Designing a nanobody against a HicA family toxin, residue by residue

The target is a HicA family toxin, part of a type II toxin-antitoxin system, from Cyanophyceae; the sequence used here may be one domain of it.

Target sequence: MAIELNSNQQKIYDAIWDEPITRKLKFSKVDGLLSSICENRISRKGSPNVAFAHHGESWGMHRPHPDKGLKTPYIQQIRLFLIDSGLKEEIEADD

The binder is a nanobody, a single antibody domain that usually meets its target through three loops, CDR1, CDR2 and CDR3. Its residues are numbered straight along the chain, not by an antibody scheme.

Starting design: QVQLQESGGGLVQAGGSLRLSCAASGNNVSRLMMGWYRQAPGKEREFVAAITSRGNTAYADSVKGRFTISRDNAKNTVYLQMNSLKPEDTAVYYCASLNPLYWGQGTQVTVSS

Co-folded model of the target and the binder:
């Protein structure tokens, strides 16, 4: 099954895979992308935690305040989530 | 709810090795991305390693090639094998689940020169 990204989503997706890992990609951009393509987004009132679930895999973090560029370990975790959830394969599928 | 208990810390000479363990309990803990973090005195807690439910891993640059994260889902246990230890690795090491975020109590690792 393939996922089609629009132009803005594609830019965000590409930035996740920049080498060297970018320090300029904000959580709000990743939140928007993952919200649109994941099966579930989980957020509870009074909690800074936001999580995403897709195909039995999940990942999340505390929403940063202010909305700053994501630190390198979070980009690495997002990449692992995209691989294990199957989202990378679905986004990059040829159809 | 996830509960995490670290063990295996201690004092070791530089160049030595330690293996940390993290016993996890809770619903569906085998599906969680798990990680290790560390905090040295006077410093912020920093990322060390992460492992997915399927076994894919990521490491901080400072530990690549020396540390190995692994998991045994039958035992709900995550491990950190630490080789070629340096005094700079001295810290309290925390096991963490990475969604939802829960921390263990930490285990002290001290590397003497």
């Amino acid at each position: 099954m393939a996922i089609e990204l629009n132009s803005n989503q594609q830019k965000i997706y590409d930035a996740i895979w920049d080498e060297p890992i970018t320090r300029k990609l904000k959580f709000s951009k990743v939140d928007g992308l993952l919200s649109s393509i994941c099966e579930n987004r989980i957020s509870r009132k009074g909690s800074p935690n936001v999580a995403f679930a897709h195909h039995g895999e999940s990942w999340g973090m505390h929403r940063p305040h202010p909305d700053k560029g994501l630190k390198t370990p979070y980009i690495q975790q997002i990449r692992l989530f995209l691989i294990d959830s199957g989202l990378k394969e679905e986004i990059e599928a040829d159809d | 709810q996830v509960q995490l208990q670290e063990s295996g810390g201690g004092l070791v000479q530089a160049g030595g090795s330690l293996r940390l363990s993290c016993a996890a309990s809770g619903n569906n803990v085998s599906r969680l991305m798990m990680g290790w973090y560390r905090q040295a005195p006077g410093k912020e807690r920093e990322f060390v390693a992460a492992i997915t439910s399927r076994g894919n891993t990521a490491y901080a640059d400072s530990v690549k090639g020396r540390f190995t994260i692994s998991r045994d889902n039958a035992k709900n246990t995550v491990y950190l094998q630490m080789n070629s230890l340096k005094p700079e690795d001295t810290a309290v090491y925390y096991c963490a689940s990475l969604n939802p975020l829960y921390w263990g109590q930490g285990t002290q690792v001290t590397v003497s020169s």

In the modelled complex, the starting design lies across a target surface made of strand residues from N49 to H62 and a helix running through P73, Q77, L80 and D84. From CDR1, binder M33 packs against target W59, Q77 and F81. CDR2 lies by the acidic residues: binder T52, R54 and N56 all hydrogen-bond to target D84, and S53 to target E57. In CDR3, binder L98 pairs backbone to backbone with target G60, N99 hydrogen-bonds to target S58, and L101 packs on target H62. Binder framework residues Y37 and F47 add contacts to Q77 and P73. Structures and outcomes alike are computed: a prediction model's view of the interface, not a laboratory assay, decides each result. Each variant is compared with the reference, the best design so far.

We begin in CDR2 with S53Y. This variant is predicted to bind about as well as the reference, which stays as it is. Serine's hydrogen bond to target E57 goes, and the tyrosine only lightly touches E57 and D84. Elsewhere, binder R31 and R54 gain salt bridges to E57, while R54 loses a backbone hydrogen bond to D84. These gains and losses may roughly cancel.

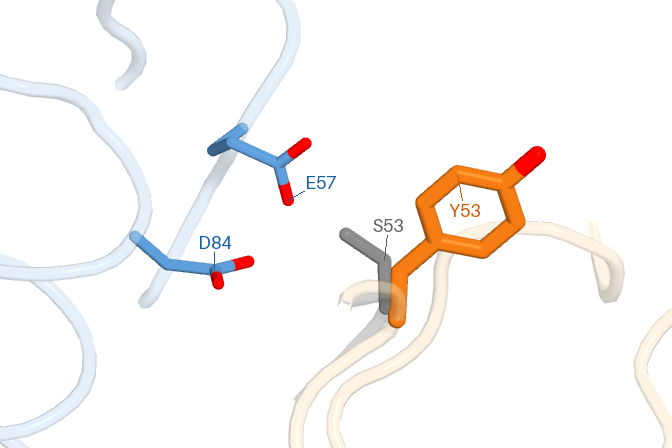
Close-up of S53Y, with the old side chain in gray, the new one in orange, and target residues E57 and D84 in blue. These views use one predicted model apiece and draw its polar contacts as dashes; the text goes by what most predictions agree on, which may be fewer bonds.

Three positions along, the next variant carries N56H. It is expected to be a weaker binder, and the reference is kept. In the reference, N56 hydrogen-bonds to target D84; the histidine has no reliably modelled position. Histidine is polar too, so its bulkier ring may be what fits poorly here.

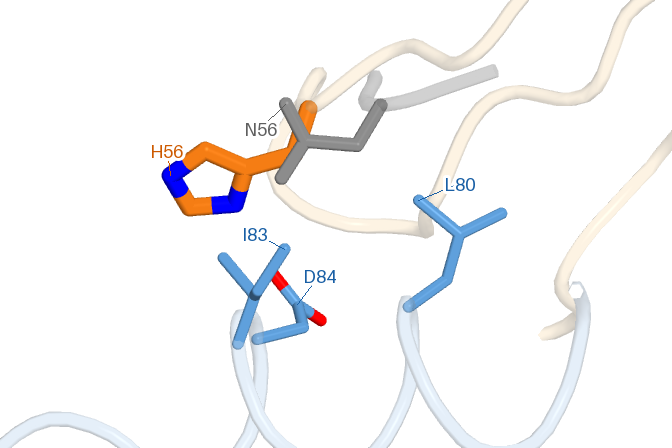
Close-up of N56H, with target residues L80, I83 and D84.

S53D returns to position 53 with an acidic side chain. The variant is predicted to bind much more weakly, so it is set aside. The serine's bond to target E57 is not replaced by any dependable contact. A likely reason is charge: aspartate is negative, and so are the nearby target residues E57 and D84.

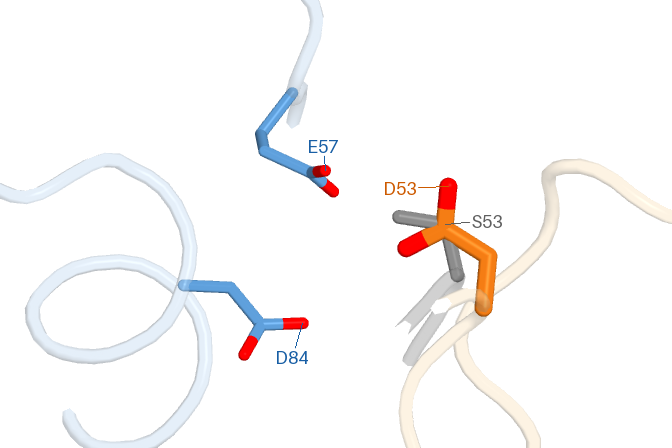
Close-up of S53D, with target residues E57 and D84.

In CDR3, the next variant joins two mutations, L98E/L101S. It is expected to be a weaker binder, and the reference does not change. L98 pairs with the backbone of target G60 and packs on Q77, while L101 packs on H62; neither replacement is placed with confidence. Both mutations swap a greasy side chain for a polar one, which probably costs packing, but the pair cannot show which matters more.

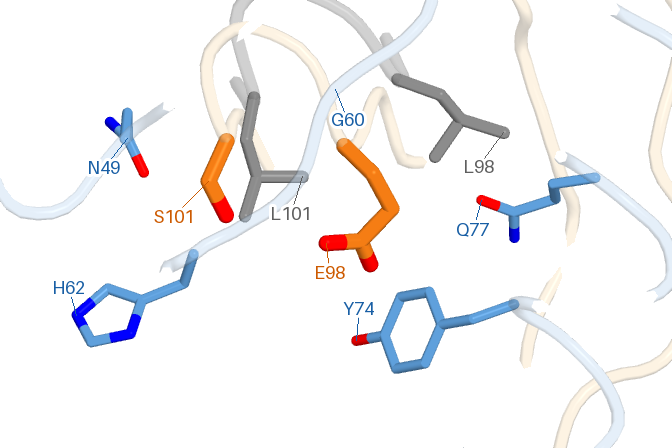
Close-up of L98E and L101S, with target residues N49, G60, H62, Y74 and Q77.

T52R puts a long, positive side chain in the middle of CDR2. This variant is predicted to bind far more weakly, and the reference stands. Threonine packs on target L80 and D84 and hydrogen-bonds to D84, whereas the arginine cannot be placed reliably. Its charge should suit D84, so size is the likelier problem.

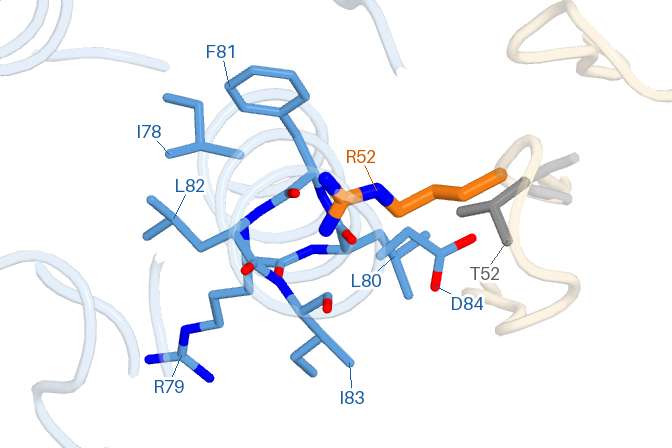
Close-up of T52R, laid onto the earlier design's pose, with target residues I78, R79, L80, F81, L82, I83 and D84.

S53H tries a third side chain at position 53. The variant is expected to be a weaker binder, and it is not carried forward. The hydrogen bond from S53 to target E57 gives way to a histidine whose position is uncertain. Bulk alone is a poor explanation, since the larger tyrosine is tolerated here, and the contacts do not settle the matter.

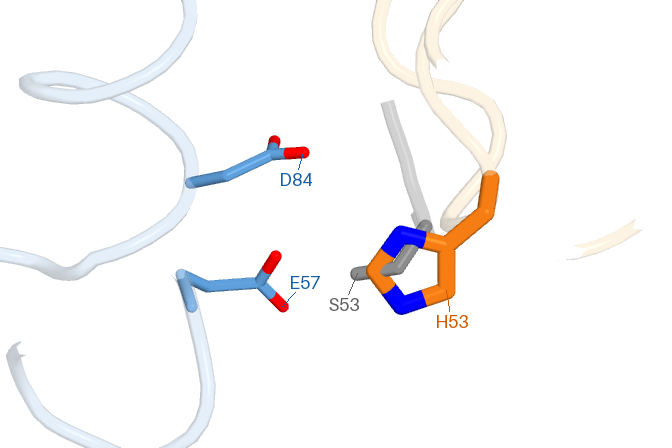
Close-up of S53H, with target residues E57 and D84.

Y59W/L101Q changes the end of CDR2 and CDR3 together. It is predicted to bind much more weakly, leaving the reference in place. Y59 makes a backbone hydrogen bond to target Q76, and L101 packs on H62; both new side chains lack a trustworthy placement. The loss belongs to the pair, and nothing here divides it between them.

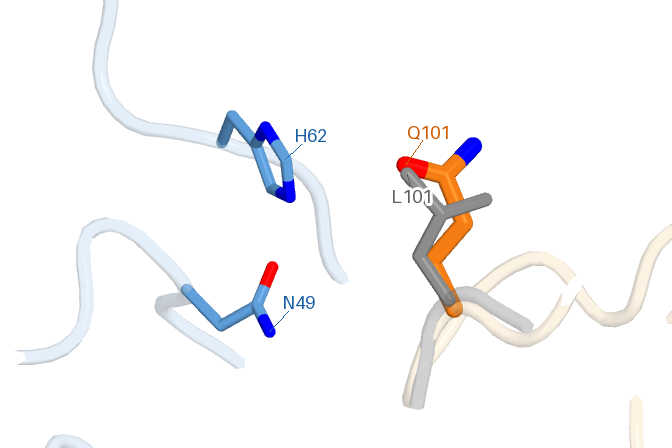
Close-up of L101Q, laid onto the earlier design's pose, with target residues N49 and H62.

A50L/T57I enlarges two CDR2 residues that only graze target L80. The variant is expected to be a far weaker binder, and the reference remains. Neither the leucine nor the isoleucine settles into a clear position. Greasy side chains ought to like a leucine neighbour, so the added bulk is the more likely fault, though the two are not tested apart.

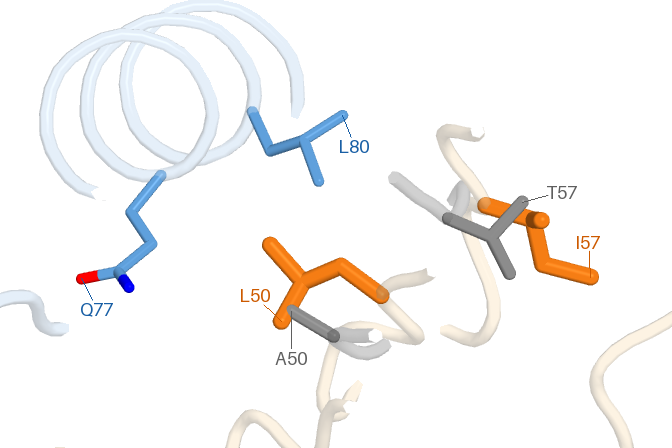
Close-up of A50L and T57I, with target residues Q77 and L80.

P100N sits near the tip of CDR3. This variant is predicted to bind more tightly, and it becomes the new reference. The proline has no lasting target contact, while the asparagine lightly touches target N49, G60, M61 and H62. Binder M33 also packs on L80 and binder E44 forms a salt bridge with K71, although N99 loses its hydrogen bond to S58. The polar side chain may simply suit this mostly polar patch better.

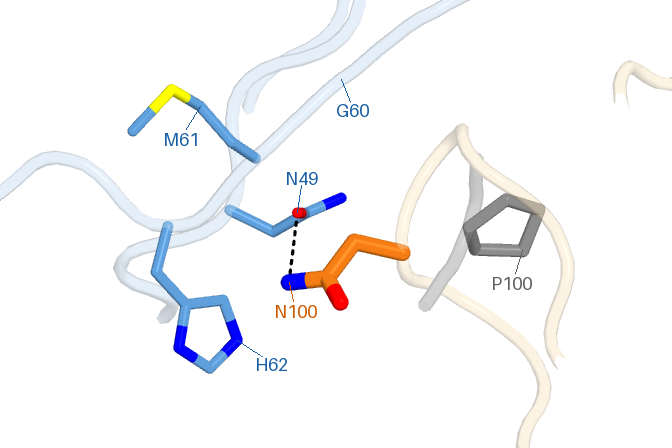
Close-up of P100N, with target residues N49, G60, M61 and H62.

N100S/L101I alters that residue again, along with its neighbour. It is expected to be a much weaker binder, so N100 and L101 stay. The serine keeps only faint touches, to target H62 and Y74. The isoleucine does pack on N49 and L98 gains packing on W59, but L98 loses its backbone pairing with G60. That lost pairing may outweigh the new packing; the two mutations cannot be separated.

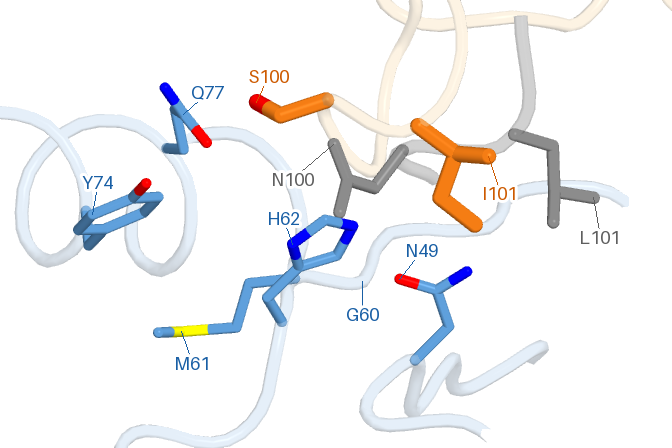
Close-up of N100S and L101I, with target residues N49, G60, M61, H62, Y74 and Q77.

R31H/G55T combines a CDR1 mutation with one in CDR2. The variant is predicted to bind more tightly and is the reference from here on. R31 grazes target G56 and E57; H31 grazes the same two and S58. Position 55 has no steady target contact before or after. The contacts barely explain the gain, and it cannot be assigned to either mutation.

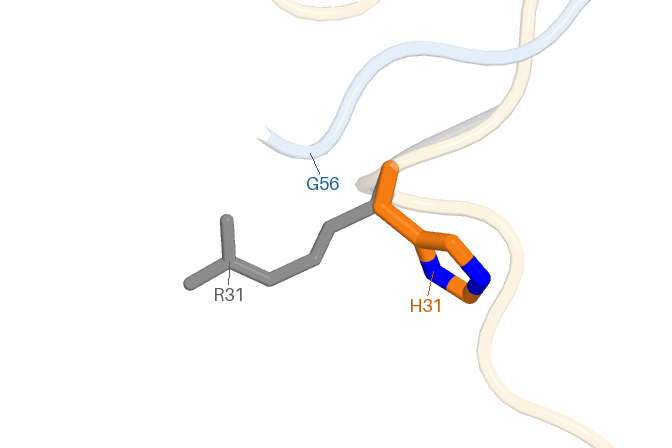
Close-up of R31H, with target residue G56.

T55R/N100G revisits two positions already changed. It is expected to be a weaker binder, and the reference holds. R55, like T55, finds no steady partner on the target. G100 still brushes N49, G60 and H62, but nearby N99 stops packing on S58, and L101 stops packing on M61 and H62. Glycine's flexibility may loosen CDR3, though the arginine could contribute too.

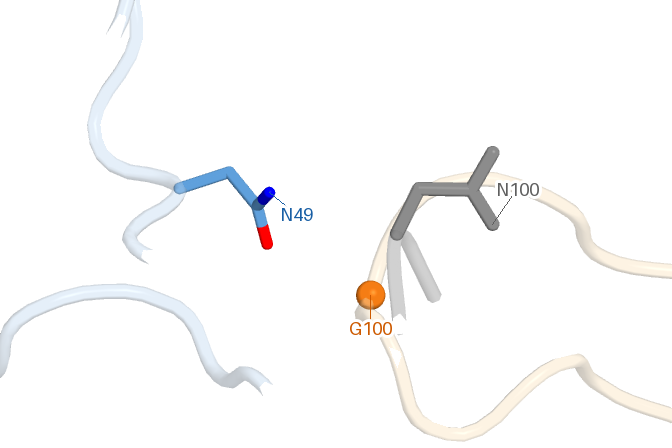
Close-up of N100G, with target residue N49.

R54Y removes a positive charge from CDR2. The variant is predicted to bind far more weakly, and R54 is retained. In the reference, R54 forms a salt bridge with target D84 as well as hydrogen bonds and packing; Y54 keeps the packing and a backbone hydrogen bond but not the salt bridge. New hydrogen bonds from binder N99 and N100 do not make up for it. Losing the positive charge beside an acidic residue is the likely cost.

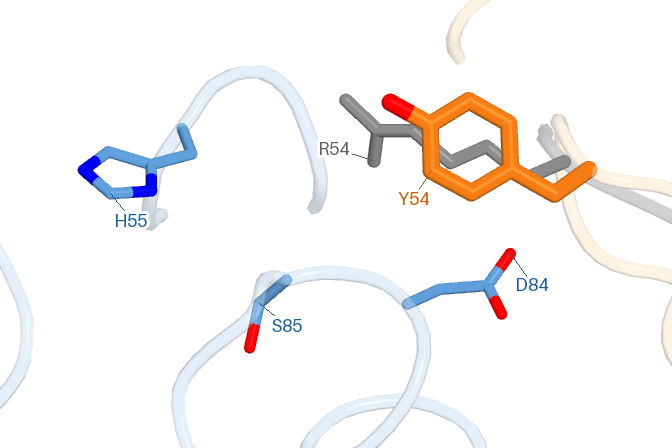
Close-up of R54Y, with target residues H55, D84 and S85.

N56I tests a greasy side chain where N56 hydrogen-bonds to target D84. This variant is expected to be a much weaker binder, so the reference is unchanged. The isoleucine packs on L80, but the bond to D84 is gone, and R54 also loses its backbone hydrogen bond there. An isoleucine side chain cannot hydrogen-bond, which probably hurts beside an acid.

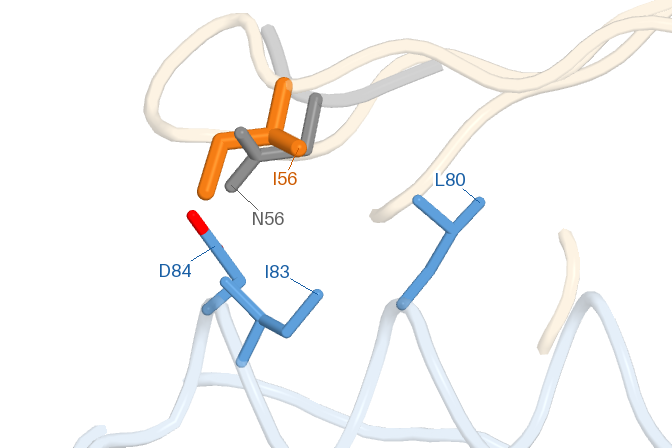
Close-up of N56I, with target residues L80, I83 and D84.

L32S/S53Y pairs a CDR1 mutation with the tyrosine seen earlier. It is predicted to bind more tightly and takes over as the reference. S32 only grazes target S58, much as L32 did. Y53 gives up the serine's hydrogen bonds to E57 and D84 but makes one to E57 through its backbone. The clearest gain is next door, where H31 now packs on G56 and forms backbone hydrogen bonds with S58. S53Y alone made little difference in the starting design, but the background has changed since, so L32S cannot claim the credit.

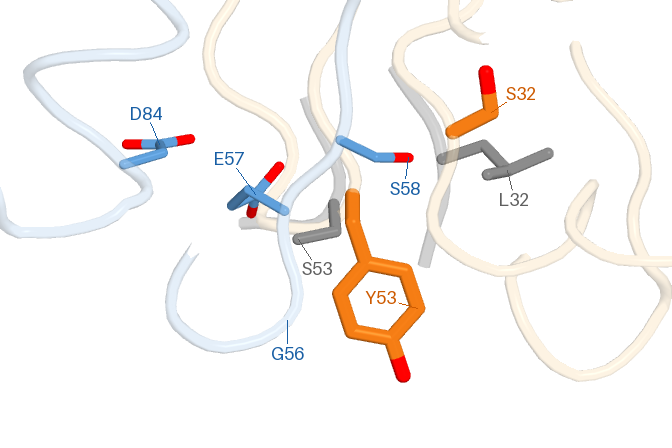
Close-up of L32S and S53Y, with target residues G56, E57, S58 and D84.

L101N changes the CDR3 residue that packs on target H62. The variant is expected to be a stronger binder and becomes the reference. N101 keeps the packing on H62 and adds a hydrogen bond to it, while neighbouring N99 gains a backbone hydrogen bond to N49. A compact polar side chain probably suits the polar histidine better than leucine does.

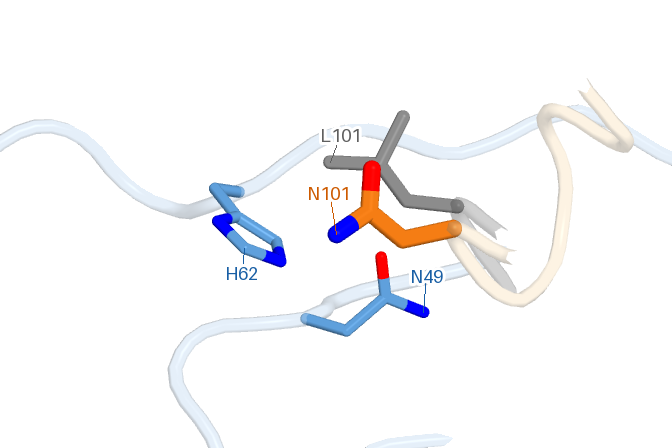
Close-up of L101N, with target residues N49 and H62.

That variant is the best design overall, and it is predicted to bind far more tightly than the starting design. It carries six mutations: R31H, L32S, S53Y, G55T, P100N and L101N.

Final design: QVQLQESGGGLVQAGGSLRLSCAASGNNVSHSMMGWYRQAPGKEREFVAAITYRTNTAYADSVKGRFTISRDNAKNTVYLQMNSLKPEDTAVYYCASLNNNYWGQGTQVTVSS

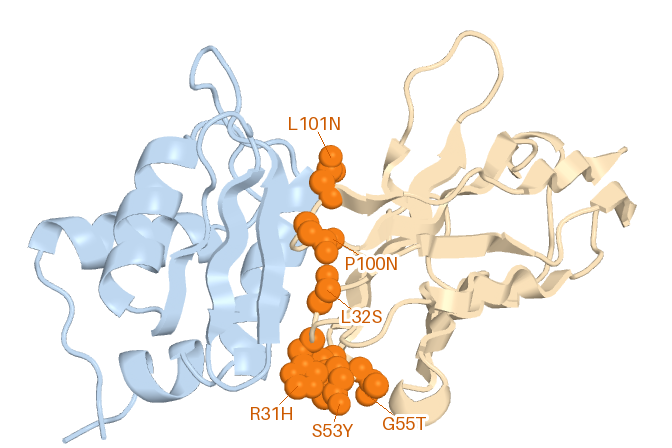
The whole final complex, with the target in pale blue, the binder in pale orange, and the side chains that differ from the start as orange spheres.

What, then, does this target seem to want? Beside its acidic residues E57 and D84, the predictions favor a positive charge at binder position 54, where R54 makes a salt bridge to E57 in the final model. They disfavor a negative charge at 53, where tyrosine is acceptable and histidine is not. Position 56 favors asparagine over both histidine and isoleucine. Near target L80, compact residues look best: T52 is preferred to arginine, and enlarging A50 and T57 together is costly. On the helix, M33 packs across W59, Q77, L80 and F81, a greasy contact kept throughout and never itself mutated.

In CDR3, the predictions favor L98 for its pairing with G60 and packing on Q77, though its only replacement came with a second mutation. Asparagine does well at 100 and at 101, where it meets H62. Serine and glycine at 100, and serine, glutamine and isoleucine at 101, appear only in weaker variants, always alongside another mutation, so the case against each is tentative. The same caution covers the helpful changes at 31, 32 and 55, which were never tested alone. In short, the predictions favor keeping the charge at 54, the small residues near L80 and the polar tip of CDR3, and avoiding added acid near E57 and D84 or added bulk against L80.